# Shaping a minibinder against a clostridial HicB-like antitoxin

The target was a HicB-like antitoxin domain-containing protein from Clostridium, with this sequence: MLKDTYNYPMIFTYSEDEVKIRAVDFEECYSFVEKEKDAVEYAMEILSRTIISYESKKIELPSSTQIFKIELKDNEKLLYLNVWMPYFRGRVKDTYVKKTLTIPSWLDILAKNHNINFSSVLVKALKKELNIEK

The starting design was a 92-residue minibinder: SVYMYGPGLQEGVLVLSPDDDPEEELEELREMREEVFDILENGLSNRYMYFYGDDDEELVYEVSDEQLEEMKEASREGFDDAERFLLVQIAR

Structure prediction before any mutation:
């Protein structure tokens, strides 16, 4: 049975012109970014993609390193990420385009009050119109 | 910026540095813990989580009882681990 929620540490290593992002528990999970403001969002992306890769290959995820045992160097920061995987699993393998739509305001209010996922409903409706079942 | 409803850790990711004041960070962590668990215990009574994407789209997920309990357990573990880390820094 798949778990939906994980905690994993990530380490940022700062150099003059870039930040290296790496997951402590996944050797293949690393990248480089130029600006710290982009690093947090990207760290979540690469970690979630790595977890999805393990799940798709039916590889057991490593245990999370206990962060209190981690000693940071002067040029390092620790991110402790809590990842809710249903959000990311729903986004894998789809290239999404942004569409701006106009709908009646009363319908917008009603749909929001019923917690309707606008994108999901649109995709489902388009698949039905196109006779696509999956 | 995007705010995630739910455990809150995706937007409230703990960023720790050797140069940070661990006592201030611990206070902030405890406040965040209170906010997250208020959402988990009270804000999800209707079983819906709201996510806002960077593309201005609202994403909503219906949460099962099992998912909610797993979120609570994982969040409790995460906050306990982060607090322990900060307490070790304070003791140094």
């Amino acid at each position: 049975m798949l778990k939906d929620t994980y905690n994993y540490p990530m380490i940022f290593t700062y150099s003059e012109d870039e930040v290296k992002i790496r997951a402590v528990d996944f050797e293949e999970c690393y990248s480089f970014v130029e600006k710290e403001k982009d690093a947090v969002e990207y760290a979540m992306e690469i970690l979630s993609r790595t977890i999805i890769s393990y799940e798709s290959k039916k590889i057991e995820l490593p245990s999370s390193t206990q962060i209190f045992k981690i000693e940071l160097k002067d040029n390092e920061k620790l991110l402790y990420l809590n990842v809710w995987m249903p959000y990311f699993r729903g986004r894998v393998k789809d290239t999404y385009v942004k569409k701006t739509l106009t709908i009646p305001s009363w319908l917008d209010i009603l749909a929001k009050n019923h917690n309707i996922n606008f994108s999901s409903v649109l995709v489902k409706a388009l698949k039905k119109e196109l006779n696509i079942e999956k | 910026s995007v705010y995630m409803y739910g455990p809150g850790l995706q937007e409230g990711v703990l960023v720790l540095s050797p140069d940070d004041d661990p006592e201030e960070e611990l206070e902030e962590l405890r406040e965040m813990r209170e906010e997250v668990f208020d959402i988990l215990e009270n804000g999800l009574s209707n079983r819906y989580m709201y996510f806002y994407g960077d593309d201005d789209e609202e994403l909503v997920y219906e949460v099962s009882d099992e998912q909610l309990e797993e979120m609570k357990e994982a969040s409790r573990e995460g906050f306990d681990d982060a607090e322990r880390f900060l307490l070790v820094q304070i003791a140094r």

Let us begin with the site. The binder's strand 2 lay along a target strand, making backbone hydrogen bonds to target L78 and Y80. Binder strands 3 and 4 met the aromatic target residues W84 and Y87, while binder helix 2 stretched from target D4 to I67 and F68.

Every structure and binding outcome here was computed, and none was measured. Substitutions are all in the binder, and each design was built on, and compared with, the running best, initially the starting design.

## The end of helix 2 and the surrounding loops

We begin with D54N+R84L. Binder D54 had no regular partner, while R84 lay against target F68. With the pair in place, predicted binding fell sharply. The variant could not be placed reliably on the target, leaving no new contacts to inspect. Arginine can lay its long, charged side chain across an aromatic ring, and leucine may have been a poor replacement, though D54N could also have contributed.

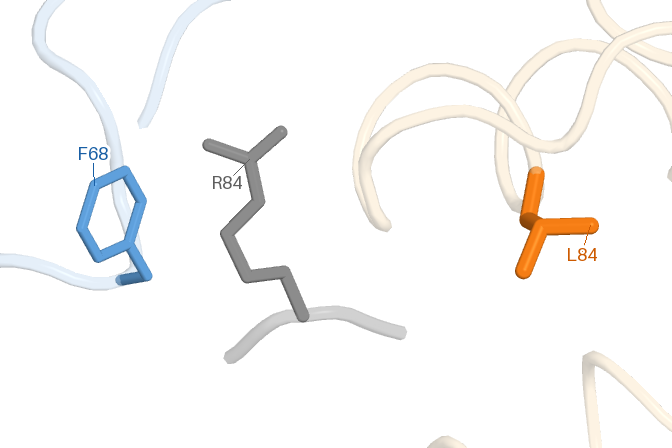
R84L near target F68, laid onto the earlier design's pose, with the old side chain gray, the new one orange and target residues blue. Dashes in these pictures mark polar contacts in a single prediction; the discussion ignores those that don't recur across predictions.

Next came Q10S+R92Q, both in loops. Binder Q10 brushed target M44, N82, Y87 and F88, and R92 grazed target E71. Predicted binding by this variant trailed that of the running best, and its position on the target was uncertain. Shortening one side chain and neutralizing the other may have removed light but useful contacts.

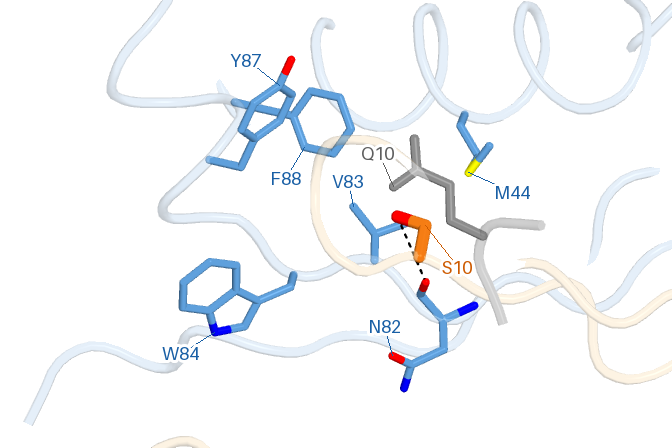
Q10S with target M44, N82, W84, Y87 and F88.

In E57F+F85Q, binder E57 had made no lasting contact, whereas F85 nestled among target I67, F68 and L78. With these in place, modelled binding was weaker than for the running best, and no dependable pose emerged. A polar amide plausibly suited that greasy patch less well than a ring, although E57F was not tested separately.

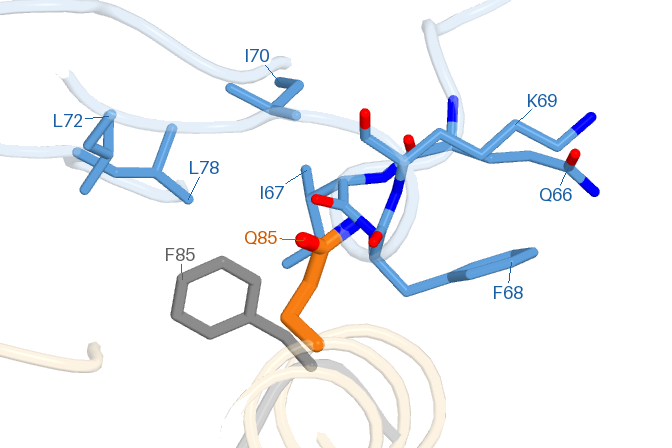
F85Q near target I67, F68 and L78, laid onto the earlier design's pose.

L9V+A82D changed two marginal contacts: binder L9 skimmed target N82, and binder A82 skimmed target I67 and Y80. Introducing them greatly lowered predicted affinity and left the binding arrangement unresolved. Such light contacts hardly explained the loss, but a charge beside hydrophobic target residues may have been costly.

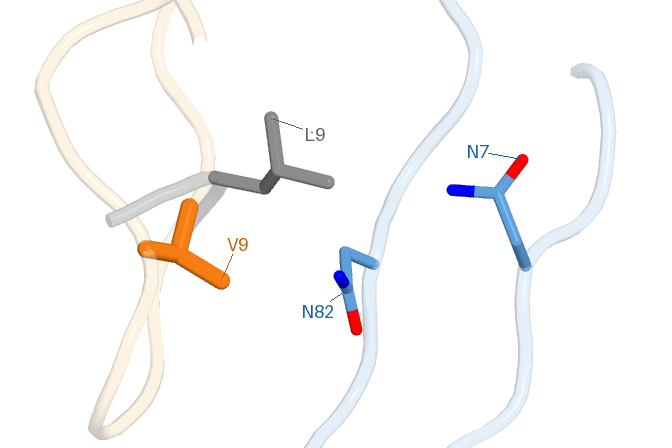
L9V with target N7 and N82.

M49Y+R84E altered binder M49, which rested on target W84, and R84, the partner of target F68. The predicted consequence was weakened binding, again without a trustworthy pose. A carboxylate is an unfavorable partner for an aromatic face, so R84E was a suspect, but the tyrosine could have shared responsibility.

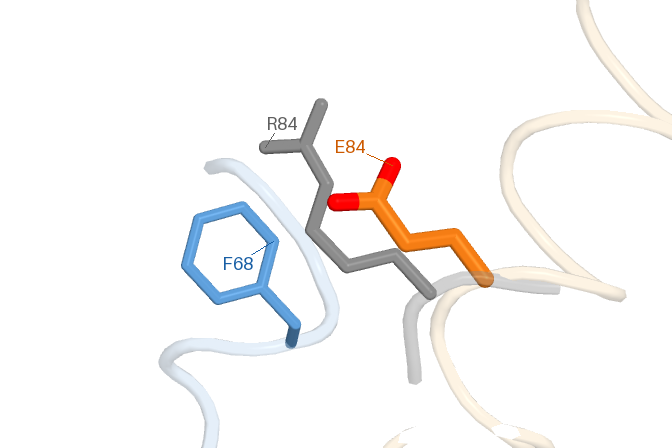
R84E beside target F68.

## The middle of helix 2 and the paired strand

Then came Y50L+G78F. Binder Y50 had no consistent target contact, and G78, in helix 2, only just reached target N7 and Y80. With both in place, predicted binding rose substantially, and this design became the running best. L50 remained out of contact, but F78 pressed against target N7, Y80, L81 and N82, and binder V63 gained contact with target W84. The ring probably filled space that glycine had left empty; replacing glycine also tends to steady a helix. An indirect contribution from L50 remained possible.

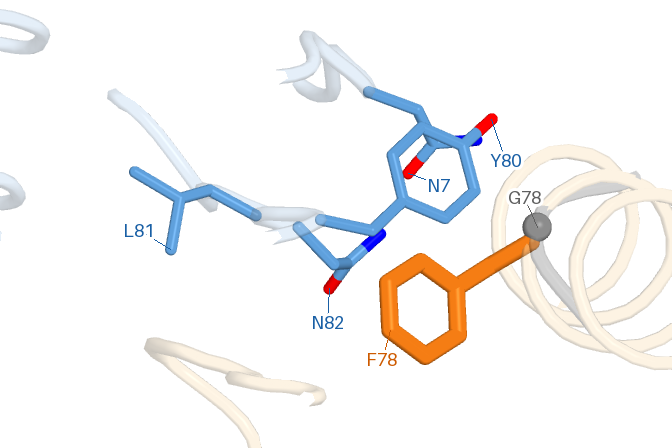
G78F among target N7, Y80, L81 and N82.

Consider E11V+E70R. Binder E11 touched target M44, while E70 hydrogen-bonded to target D4 and T5, despite sharing D4's negative charge. Predicted binding by the variant resembled that of the running best, which was retained. R70 formed a salt bridge with target D4, and V11 made a backbone bond to target N82. However, binder G12 and L14 lost their backbone bonds to target N82 and Y80. The improved charge pairing may have been offset by lost hydrogen bonds.

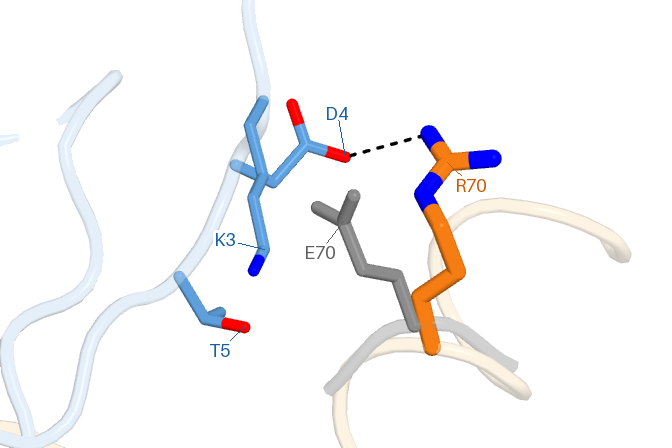
E70R with target K3, D4 and T5.

For Q10E+G12T, the backbones of binder Q10 and G12 had been bonded to target W84 and N82 respectively, with Q10 also leaning on target Y87. With these substitutions, computed binding was about the same as for the running best, so neither was kept. Those contacts survived, and E10 added packing against target W84. Backbone bonds can tolerate different side chains, which probably explained the indifference.

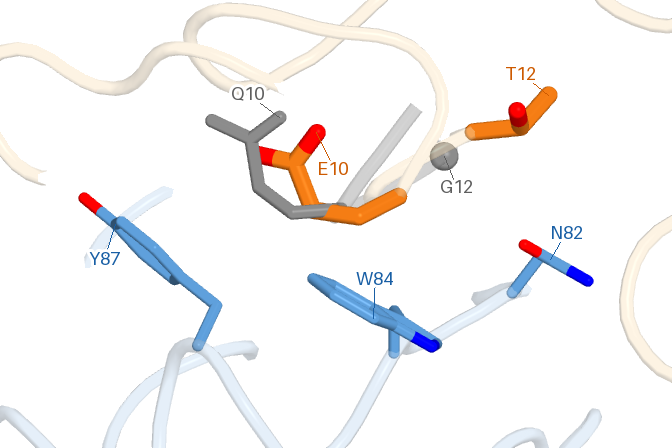
Q10E+G12T with target N82, W84 and Y87.

In Y5Q+L59I, binder Y5 had no settled partner, and L59 now lay against target K134. Introducing the pair kept predicted affinity level, and the running best stood. Q5 grazed target V40 and E41, I59 lost the lysine, and binder Q10 lost target Y87. These peripheral contacts appeared to matter little on balance.

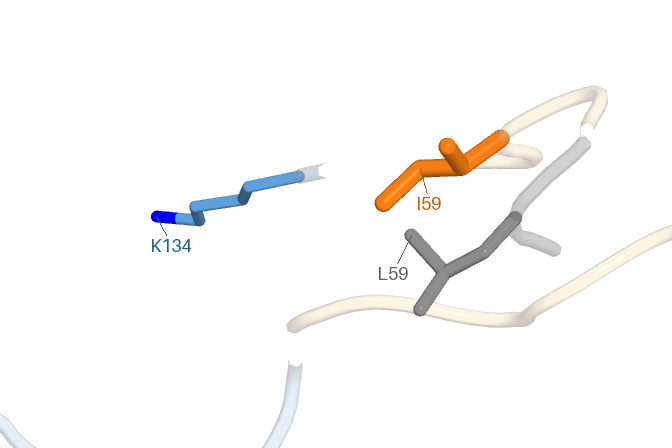
L59I near target K134.

V13F+D81L involved binder V13, seated against target V40 and L81, and binder D81, which touched target I67 and Y80 and hydrogen-bonded to the latter. The modelled consequence was preserved binding, and the pair was not adopted. F13 contacted target V40 and L79, while L81 of the binder contacted target F68 and Y80 without the hydrogen bond. The extra hydrophobic bulk seemed to exchange contacts without improving the fit.

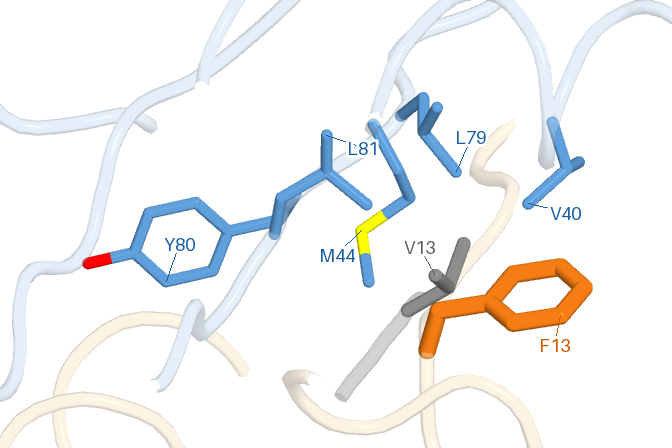
V13F among target V40, M44, L79, Y80 and L81.

## The strand's far end and the aromatic contacts

S17E+R84I changed binder S17, which sat against target K77, and R84, still on target F68. With them in place, predicted binding fell steeply, and no convincing pose was found. Any attraction between glutamate and lysine evidently did not compensate. Leucine, glutamate and isoleucine at binder position 84 had now all accompanied losses, suggesting that arginine mattered, although each had come with another substitution.

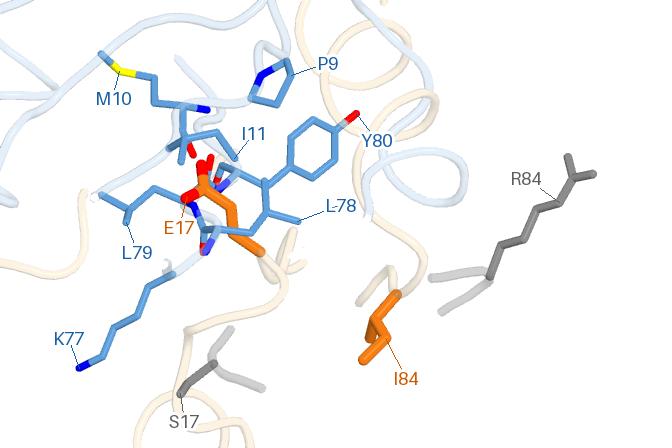
S17E+R84I, laid onto the earlier design's pose, with target residues including K77, L78, L79 and Y80.

Now take L16I+M49F. Binder L16 met target L78 through both backbone and side chain, and M49 lay on target W84. Computed binding by this variant matched that of the running best, which stayed. Both replacements kept those contacts; binder P18 gained target D74, and binder E70 lost its packing against target T5. One hydrophobic side chain apparently served about as well as another here.

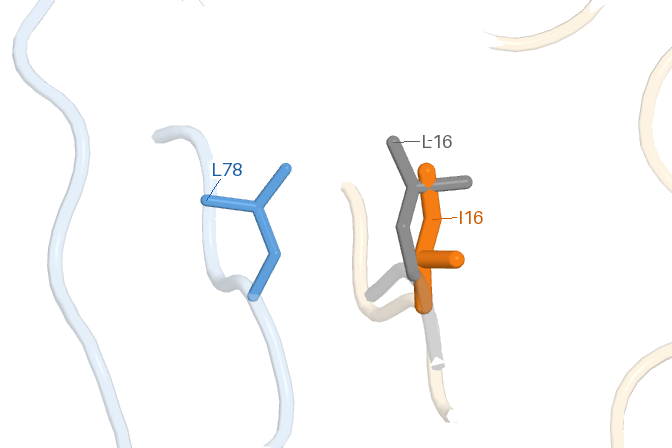
L16I beside target L78.

M49L+F78G again changed the binder's methionine on target W84, together with the ring touching target N7, Y80, L81 and N82. With these in place, predicted binding was much weaker than for the running best. L49 still contacted target W84, but G78 scarcely reached target N7 and Y80. Packing also disappeared between binder E70 and target D4, and between binder F85 and target L78. Since L50 was still present, this reversal pointed to F78 as the likely source of the earlier gain, though M49L prevented a clean test.

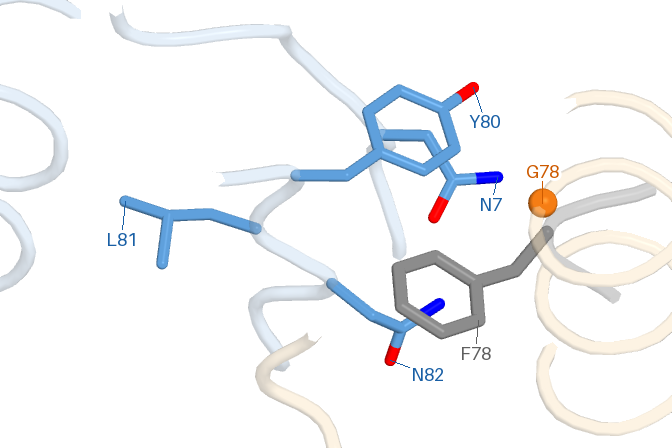
F78G with target N7, Y80, L81 and N82.

## Strand 2 and its neighbors

In E11F+F85Y, binder E11 touched target M44, and F85 occupied the patch of target I67, F68 and L78. Introducing the pair raised predicted affinity, making this the running best. Both new residues kept the same partners, although binder V63 lost target W84, so the contacts alone did not explain the gain. Phenylalanine may have suited methionine better than glutamate had, and tyrosine, unlike the earlier glutamine, retained a ring for the hydrophobic patch. Their contributions could not be separated.

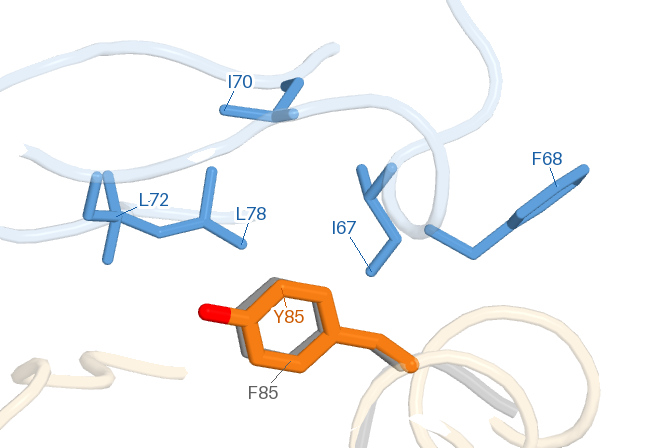
F85Y among target I67, F68, I70, L72 and L78.

G12I+E62N changed binder G12, bonded through its backbone to target N82, and E62, a loop residue with no regular partner. The predicted consequence was strengthened binding, and both were carried forward. I12 kept the bond and added side-chain packing against target N82, while N62 brushed target N131. Binder V63 regained target W84, and binder E70 lost its bond to the backbone of target T5. Threonine at position 12 had added neither packing nor a gain, so isoleucine's larger hydrophobic surface may have helped, with the role of N62 unresolved.

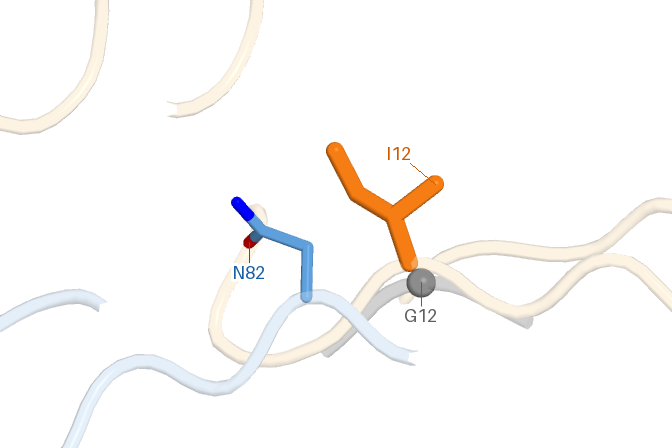
G12I beside target N82.

With L14Y+G53S, binder L14 had been backbone-bonded to target Y80, while G53 made no persistent contact. Once these were in place, modelled binding fell, and they were discarded. Y14 kept the bond and S53 stayed clear of the target, so the contacts offered no explanation. Either might have strained the binder's own sheet.

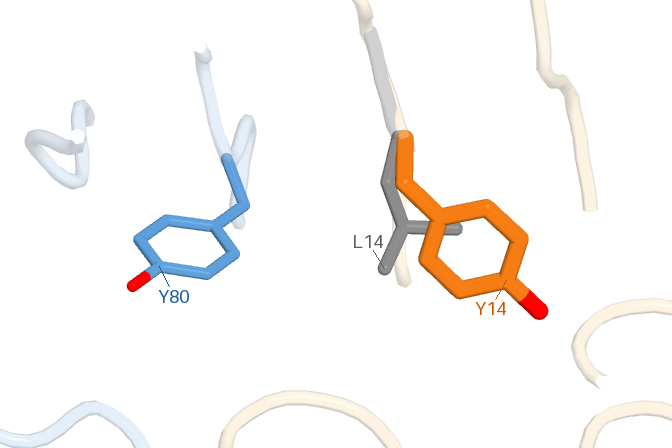
L14Y beside target Y80.

In Y52H+L59V, binder Y52 lightly touched target Y87, and L59 rested against target K134. Predicted binding by the variant trailed that of the running best, which was retained. Both contacts vanished, while binder V15 gained target L79. The design containing L59I had lost the lysine without penalty, so that loss alone was an unlikely cause; the histidine or the smaller valine may have loosened local packing.

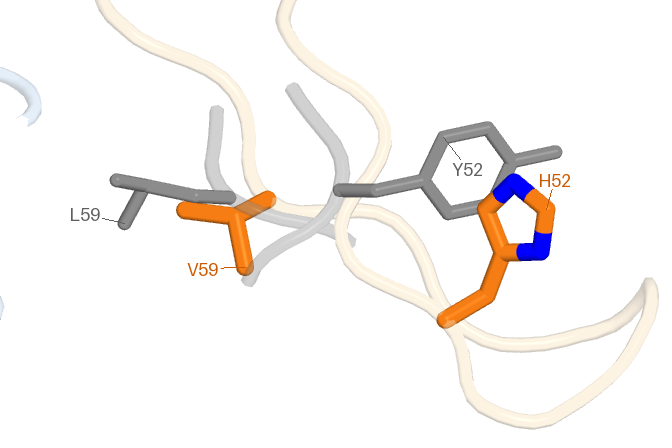
Y52H+L59V, with the old binder laid onto the new pose and no target residue close enough to draw.

## The whole interface

The best design overall carried E11F+G12I+Y50L+E62N+G78F+F85Y. It was predicted to bind far better than the starting design, with a confidently modelled interface.

Its sequence was: SVYMYGPGLQFIVLVLSPDDDPEEELEELREMREEVFDILENGLSNRYMLFYGDDDEELVYNVSDEQLEEMKEASREFFDDAERYLLVQIAR

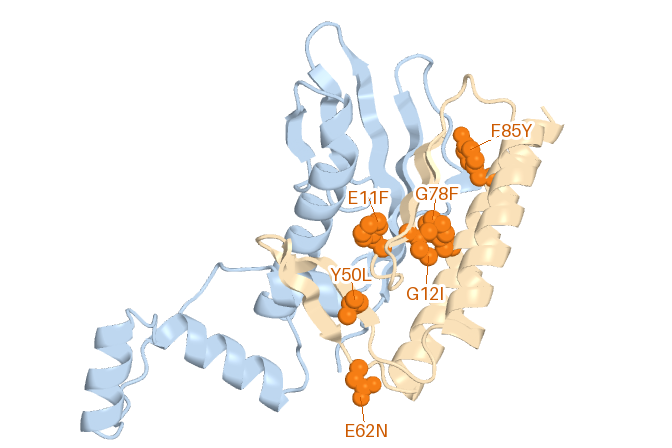
The final complex, with the target pale blue, the binder pale orange and side chains that differ from the start as orange spheres.

So what did this target want? The predictions favored a strand pairing through binder positions 10, 12, 14 and 16 with target W84, N82, Y80 and L78. Along it, they favored phenylalanine at 11 against target M44 and isoleucine at 12 against target N82, with valine sufficient at 13. Target W84 was covered by binder M49, F51, Y61, V63 and M71, and phenylalanine also served at 49.

On helix 2, the best-supported preference was a large hydrophobic side chain at binder position 78, with phenylalanine filling the space by target N7 and Y80 to N82. The predictions also favored an aromatic ring at 85 for target I67, F68 and L78, and keeping arginine at 84 beside target F68.

They argued against glycine at binder position 78 and, more tentatively because substitutions came in pairs, against replacing R84, glutamine at 85, aspartate at 82, serine at 10 and tyrosine at 14. Neither a new salt bridge nor extra bulk guaranteed a gain. What the predictions favored most was filling empty space while preserving the strand pairing.